Scientist: The target is the DUF3168 domain-containing protein from Facklamia hominis: MTPTRAVFRQLFKIANDLMDTYDYLPNAEAKYPFCFVEHGRNTKMQNSDLMGTVSIMVHWFCARKQISETDQKVAKFHDALVSIDSFLPYHMQLIKWVDRPQPEAPDSPGIAHFIAEVEISYTRKEV

The starting minibinder is: SNYIFDYESPEYKEAMAKLEKYGKKVTRKNLKEFRKIHEEIIKALRKKDYKKASEALEKLEELF

Computed backbone of the complex, before any changes:
Amino acid sequence: MTPTRAVFRQLFKIANDLMDTYDYLPNAEAKYPFCFVEHGRNTKMQNSDLMGTVSIMVHWFCARKQISETDQKVAKFHDALVSIDSFLPYHMQLIKWVDRPQPEAPDSPGIAHFIAEVEISYTRKEV
Amino acid sequence: SNYIFDYESPEYKEAMAKLEKYGKKVTRKNLKEFRKIHEEIIKALRKKDYKKASEALEKLEELF
């Protein structure tokens, strides 16, 4: 399993344990609130599979009445990343978290959108 | 909100640059020690304990 895929799967598992989560942006029939985890970009594979970083954007969408509930789940996701570890063949560490509150989109009135830019450093587990 | 790092601090920026620089030099022989030092740096930066972060960065440099 590539480091990029391993980091994605770990973040997806964490998000999916907290709420409905997708690896694509679902259509308008999806029920709010939900999380959308983008597939990762390996920003740098510094040393093959021994060491590197993966960047992943994570999105949350909720109705206005669900903002407090969703914010709490975002905080729980963040806390889980602070102590991240994986059953996969990589140790993982959160090295960047930048949240970007988004205004309500004109085409989606009453829908709040939360974004976090997440960077994870990985190192190969010992064999 | 929970900002886990001071991203604008020179200490954070230096640590990230050095972890990138020395990460390129990691081998299977020093991987375990590198990982321990890397975790120590990140934990210190999270607590904004820049004295401990600096001490761990010295260990990182000494490994190579």
């Amino acid at each position: 399993m590539t480091p990029t895929r391993a980091v994605f799967r770990q973040l997806f598992k964490i998000a999916n344990d907290l709420m409905d989560t997708y690896d694509y942006l679902p259509n308008a029939e999806a029920k709010y609130p939900f999380c959308f985890v983008e597939h990762g970009r390996n920003t740098k594979m510094q040393n093959s599979d021994l060491m590197g970083t993966v960047s992943i954007m994570v999105h949350w969408f909720c109705a206005r009445k669900q903002i407090s509930e969703t914010d709490q789940k975002v905080a729980k996701f963040h806390d889980a990343l602070v102590s991240i570890d994986s059953f996969l063949p990589y140790h993982m560490q959160l090295i960047k978290w930048v949240d970007r509150p988004q205004p309500e989109a004109p085409d989606s009135p009453g829908i709040a959108h939360f974004i976090a830019e997440v960077e994870i450093s990985y190192t190969r587990k010992e064999v | 909100s929970n900002y886990i790092f001071d991203y604008e601090s020179p200490e954070y920026k230096e640590a990230m640059a050095k972890l990138e620089k020395y990460g390129k030099k990691v081998t299977r022989k020093n991987l375990k020690e590198f990982r321990k030092i890397h975790e120590e740096i990140i934990k210190a930066l999270r607590k904004k304990d820049y004295k401990k972060a600096s001490e761990a960065l010295e260990k990182l440099e000494e490994l190579f």

Colleague: All the structures and binding effects here are computed estimates that only experiments could confirm.

Scientist: Could M16L, in the binder's first helix, cost it some of its grip?

Colleague: No, the predicted grip stays about the same. Methionine only grazes the target's I95, while leucine packs against it. Both are hydrophobic, and the closer contact brings no clear benefit, so the starting design remains the running best.

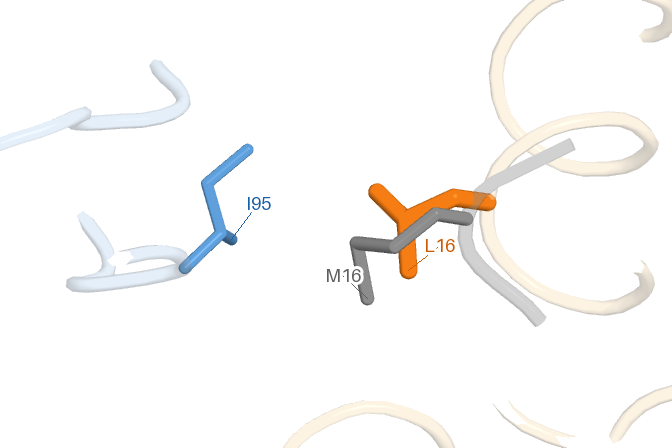
M16L beside the target's I95, with the old side chain gray, the new one orange and target residues blue. In every panel, a dashed line is a polar contact in that particular model; the text counts only contacts that most of the models share.

Scientist: Should I42V, in the second helix, be considered a gain-of-binding mutant?

Colleague: No, predicted binding is roughly neutral. Isoleucine lies against the target's Q93 and I95. Valine is a carbon smaller, but its pose is too uncertain to say whether those contacts survive. I42 stays.

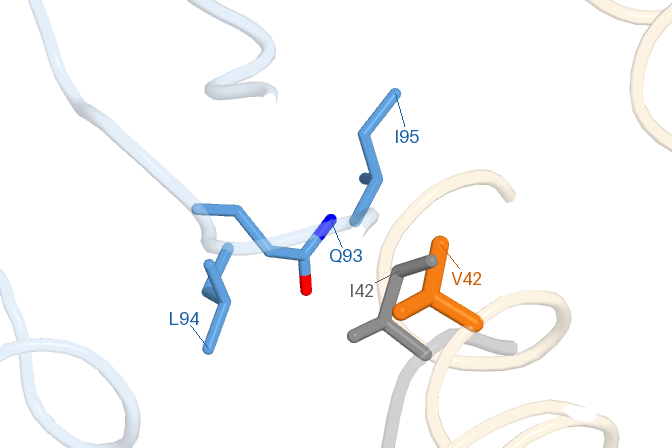
I42V with the target's Q93, L94 and I95.

Scientist: Does R35K, also in the second helix, favour binding or disfavour it?

Colleague: Disfavours it, by the predictions. Arginine rests against the target's H91. Lysine keeps the positive charge without the flat guanidinium group, but the mutant has no reliable pose, so the cause is unclear. The swap is dropped.

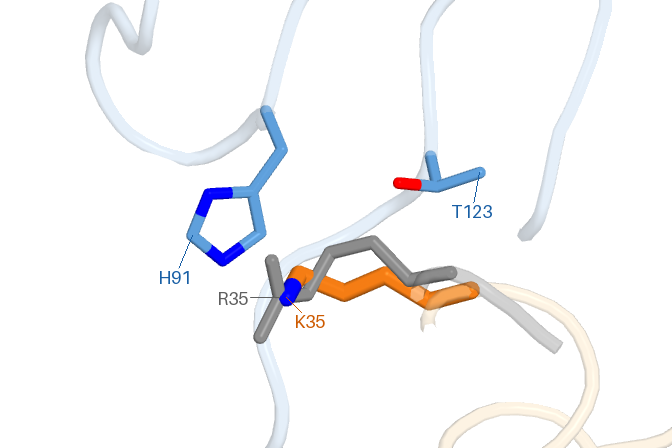
R35K with the target's H91 and T123.

Scientist: True or false: R35A with E39K, a helical turn apart, would outperform the running best.

Colleague: True, it is predicted to do far better. Alanine only brushes the target's H91 and T123, so arginine's packing on H91 appears dispensable. At 39, lysine lies against the target's Q93 as glutamate did, with the charge reversed. Less bulk or altered electrostatics might help, but neither swap can be credited separately. Both enter the running best.

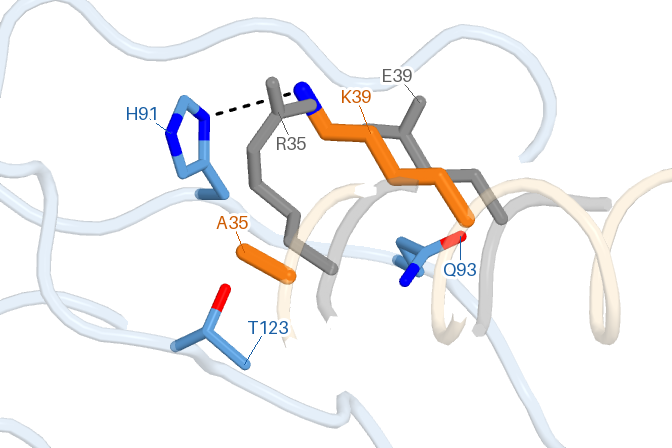
R35A and E39K with the target's H91, Q93 and T123.

Scientist: Could R46Q, further along that helix, weaken the binder's hold?

Colleague: No, the modelled hold becomes much tighter. Arginine packs on the target's V82, whereas glutamine makes only glancing contact with V82 and L94. Elsewhere, the binder's H38 now meets the target's S121, and its K43 hydrogen-bonds to the backbone of V82. Perhaps a shorter, neutral, polar side chain lets the helix settle better. Q46 is carried forward.

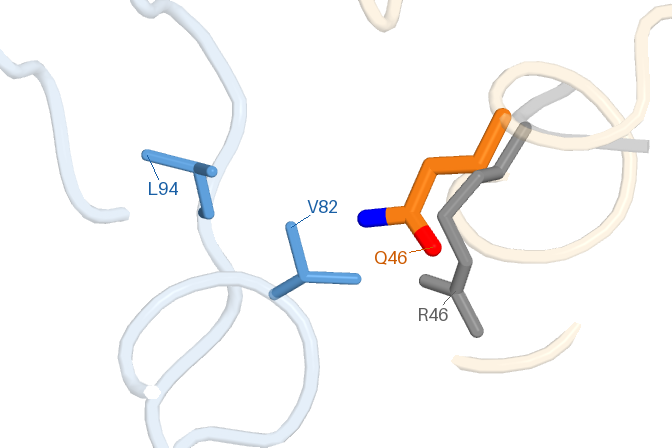
R46Q with the target's V82 and L94.

Scientist: Would E20Q, in the first helix, count as a gain-of-binding mutant?

Colleague: No, it is predicted to lose binding. Both side chains pack on the target's M45, so the contacts don't explain the loss. Glutamine has a similar shape without the negative charge, which might matter near the target's K44, though no salt bridge is seen. E20 stays.

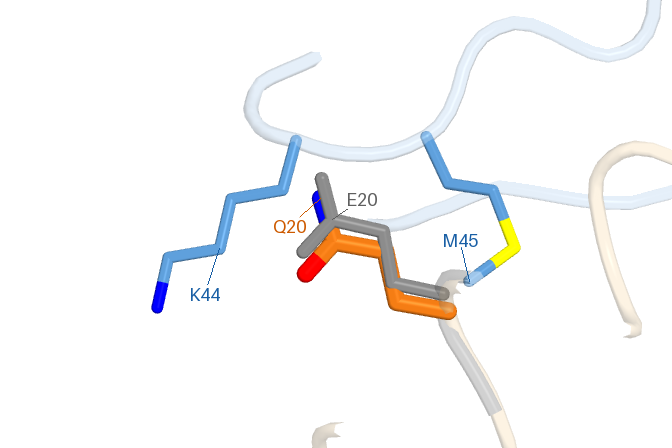
E20Q with the target's K44 and M45.

Scientist: Is I37L, in the second helix, favourable or unfavourable for binding?

Colleague: Favourable, according to the predictions. Neither residue makes lasting contact with the target, but the binder's neighbouring H38 gains packing on the target's M51. Leucine generally suits helices better than beta-branched isoleucine, so the benefit may come indirectly through the binder's own structure. L37 joins the running best.

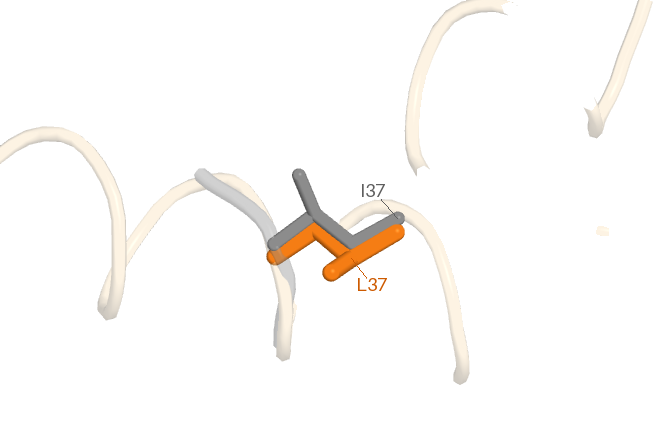
I37L, with no target residue close enough to be drawn.

Scientist: True or false: G23W, in the first helix, would beat the running best.

Colleague: False, it is expected to fall far short. Glycine's backbone hydrogen-bonds to the target's N47. The tryptophan mutant cannot be placed with confidence, but a plausible reading is that a bulky ring has no room where the binder's main chain comes so close. G23 stays.

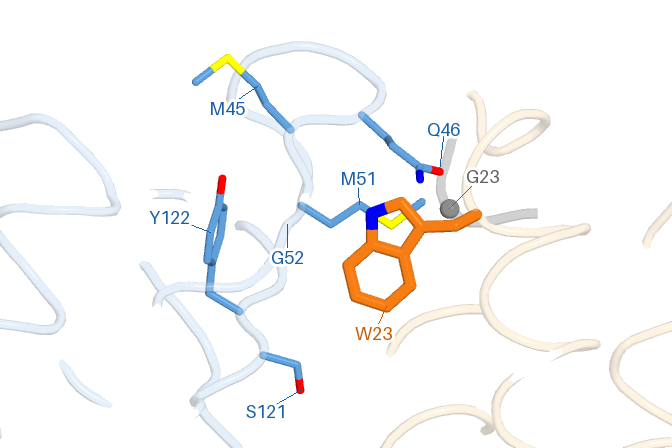
G23W with nearby target residues, including M45, M51 and S121.

Scientist: Could Y7F, in the binder's opening loop, cost it some grip?

Colleague: Yes, the predicted grip loosens. Tyrosine packs on the target's K96 and hydrogen-bonds to the backbone of W97. Phenylalanine lacks the hydroxyl and only skims I95, K96 and W97, so both bond and packing fade. A new salt bridge from the binder's R28 to the target's D49 apparently cannot compensate. Y7 stays.

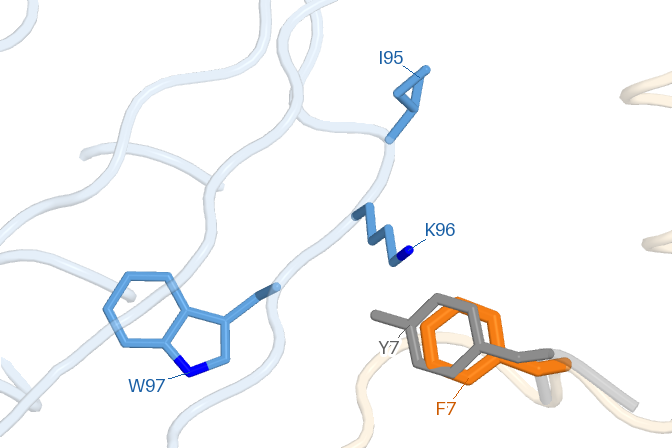
Y7F with the target's I95, K96 and W97.

Scientist: Should L31A, early in the second helix, be considered a gain-of-binding mutant?

Colleague: No, it loses a great deal of predicted binding. Leucine packs against the target's R124, whose long side chain offers a partly nonpolar surface. Alanine just grazes the target's L50 and V127, and the binder's H38 loses its packing on S121. Leucine's bulk probably helps seat the helix, and it is retained.

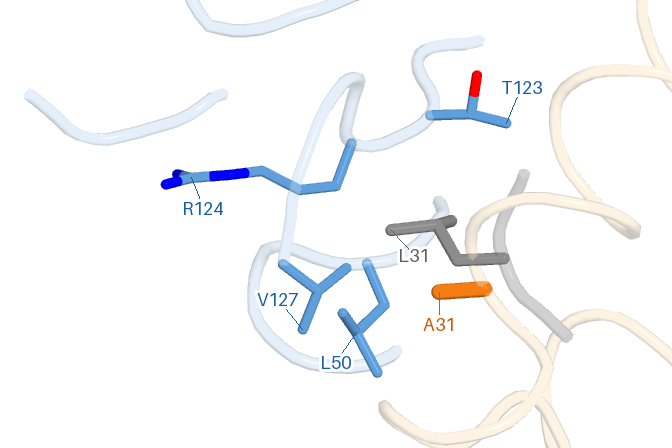
L31A with the target's L50, T123, R124 and V127.

Scientist: Does Y7L, back in the opening loop, favour binding or disfavour it?

Colleague: Neither, it seems from the predictions. Leucine gives up the hydrogen bond to the target's W97 but still packs on K96. The binder's F5 also gains contact with K96, while its H38 leaves the target's M51. Since phenylalanine loses the K96 packing and fares worse, that packing may matter more than the bond. The running best keeps Y7.

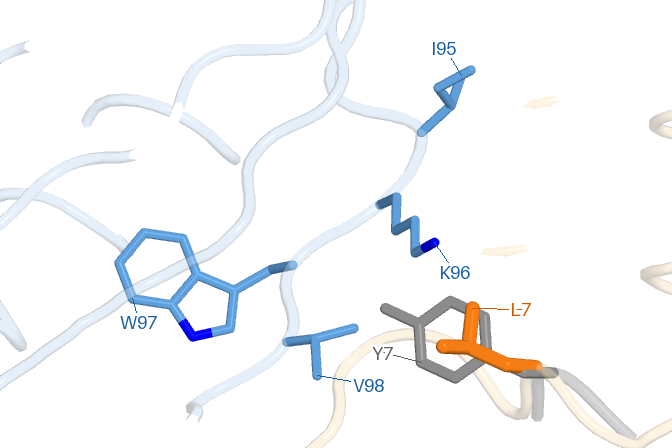
Y7L with the target's I95, K96, W97 and V98.

Scientist: True or false: E20Q would outperform the running best now that L37 is present.

Colleague: False, it is again predicted to underperform. This time glutamine shifts from the target's M45 to the target's Q46. The binder's K24 also loses M45, and its H38 loses M51. Glutamate may help hold the first helix in position, and it stays.

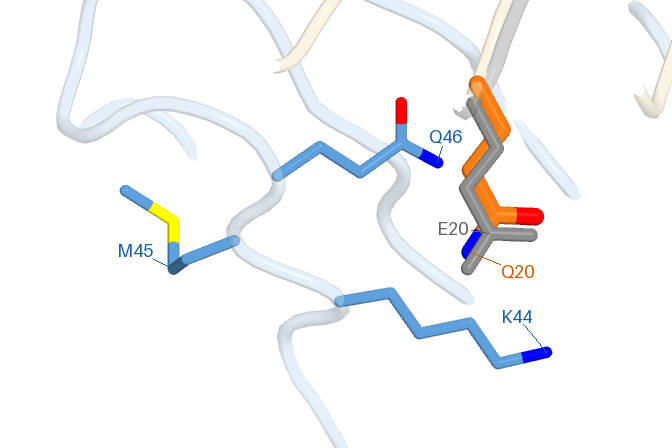
E20Q with the target's K44, M45 and Q46.

Scientist: Could Q46L, in the binder's second helix, loosen its hold?

Colleague: Yes, the computed hold weakens. Glutamine lightly touches the target's V82 and L94, and leucine only brushes V82. The binder's K43 loses its hydrogen bond to that residue's backbone, although the salt bridge from binder R28 to target D49 appears. Of arginine, leucine and glutamine, only glutamine comes with the K43 bond, which may explain its advantage. Q46 stays.

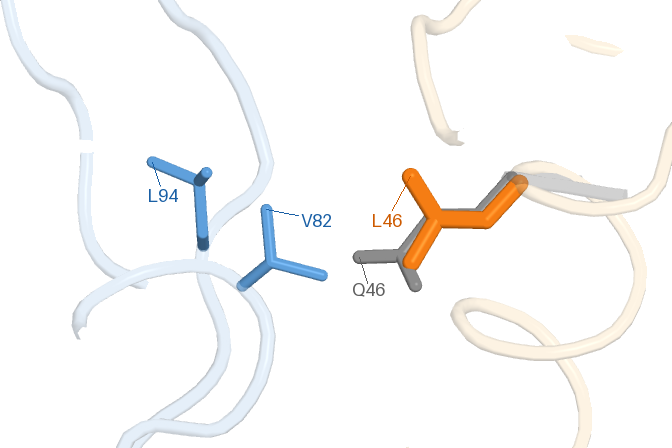
Q46L with the target's V82 and L94.

Scientist: Would E20D with V26S, in the first helix and the loop after it, make a gain-of-binding mutant?

Colleague: No, predicted binding drops sharply. In the running best, E20 packs on the target's M45 and the backbone of V26 hydrogen-bonds to the target's N47. Aspartate keeps the charge with less reach, and serine might make the loop floppier. With no dependable pose and the swaps made together, neither can be singled out. Both are dropped.

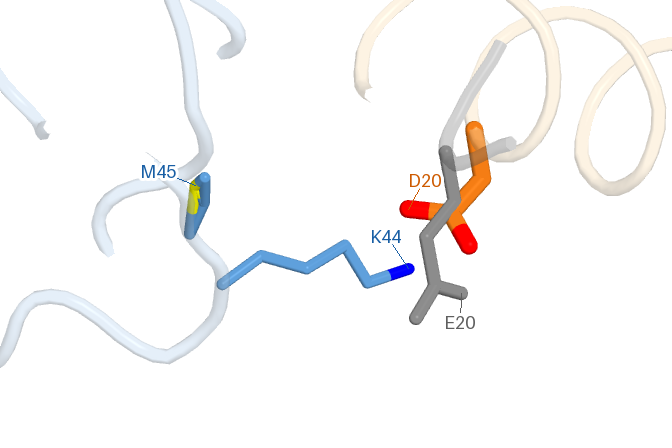
E20D with the target's K44 and M45.

Scientist: Does reversing that charge with E20K favour binding or disfavour it?

Colleague: Disfavours it, in the predictions. Lysine makes only faint contact with the target's M45. The binder's G23 loses its hydrogen bond to N47, and its H38 loses M51, despite a new salt bridge from binder K39 to target D85. A positive charge may sit poorly near the target's K44. E20 stays.

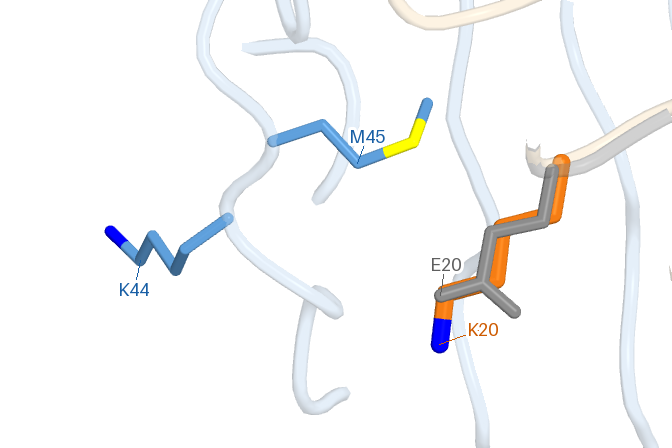
E20K with the target's K44 and M45.

Scientist: True or false: E20I with K43F, one in each helix, would outperform the running best.

Colleague: False, it is predicted to do far worse. Isoleucine packs on the target's K44 instead of M45. Phenylalanine scarcely reaches V82, and its side chain cannot supply lysine's hydrogen bond. The binder's H38 comes away from the target's M51, Q93 and S121. Binder R28 pairs with target D49 but also nears the like-charged R124. Either swap could be responsible, and neither is kept.

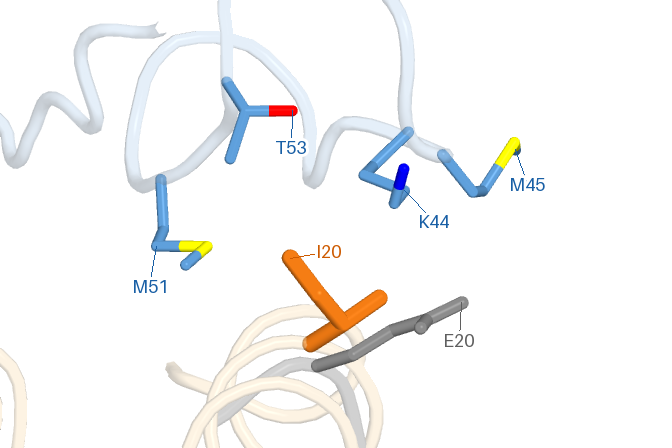
E20I with the target's K44, M45, M51 and T53.

Scientist: Which design comes out best overall?

Colleague: The one carrying R35A, I37L, E39K and R46Q, which has a confidently modelled interface and is predicted to bind far better than the start: SNYIFDYESPEYKEAMAKLEKYGKKVTRKNLKEFAKLHKEIIKALQKKDYKKASEALEKLEELF

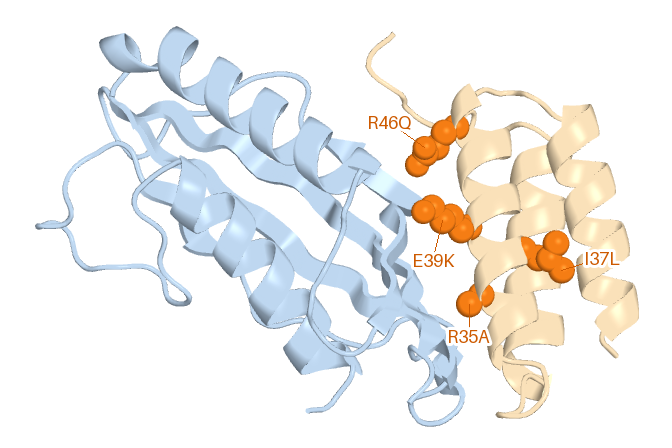
The final complex, with the target pale blue, the binder pale orange and side chains that differ from the start as orange spheres.

Scientist: So what does this target want from a binder?

Colleague: The predictions favour nonpolar packing along its strands, supported by hydrogen bonds involving main-chain atoms. The binder's F5, M16 and I42 cover the target's I95, and its Y12 bonds to that residue's backbone. Position 7 seems to need a side chain that packs on the target's K96, as tyrosine and leucine do.

Near the target's M45 and N47, they favour glutamate at binder position 20 and tiny glycine at 23, with the backbones of G23, K24 and V26 bonding to N47. In the second helix, bulky hydrophobic L31 meets the target's R124, F34 covers M51 and T123, and H38 spans M51, Q93, S121 and T123. Alanine at 35 paired with lysine at 39 is favoured, as are leucine at 37 and neutral, polar glutamine at 46, with K43 bonding to the backbone of the target's V82.

The predictions argue against a large residue at binder position 23, a small one at 31, phenylalanine at 7, lysine at 35, arginine or leucine at 46, and glutamine or lysine at 20. A new salt bridge is no assurance of improvement either, since the mutants that gain one here all lose other contacts and are predicted to bind worse.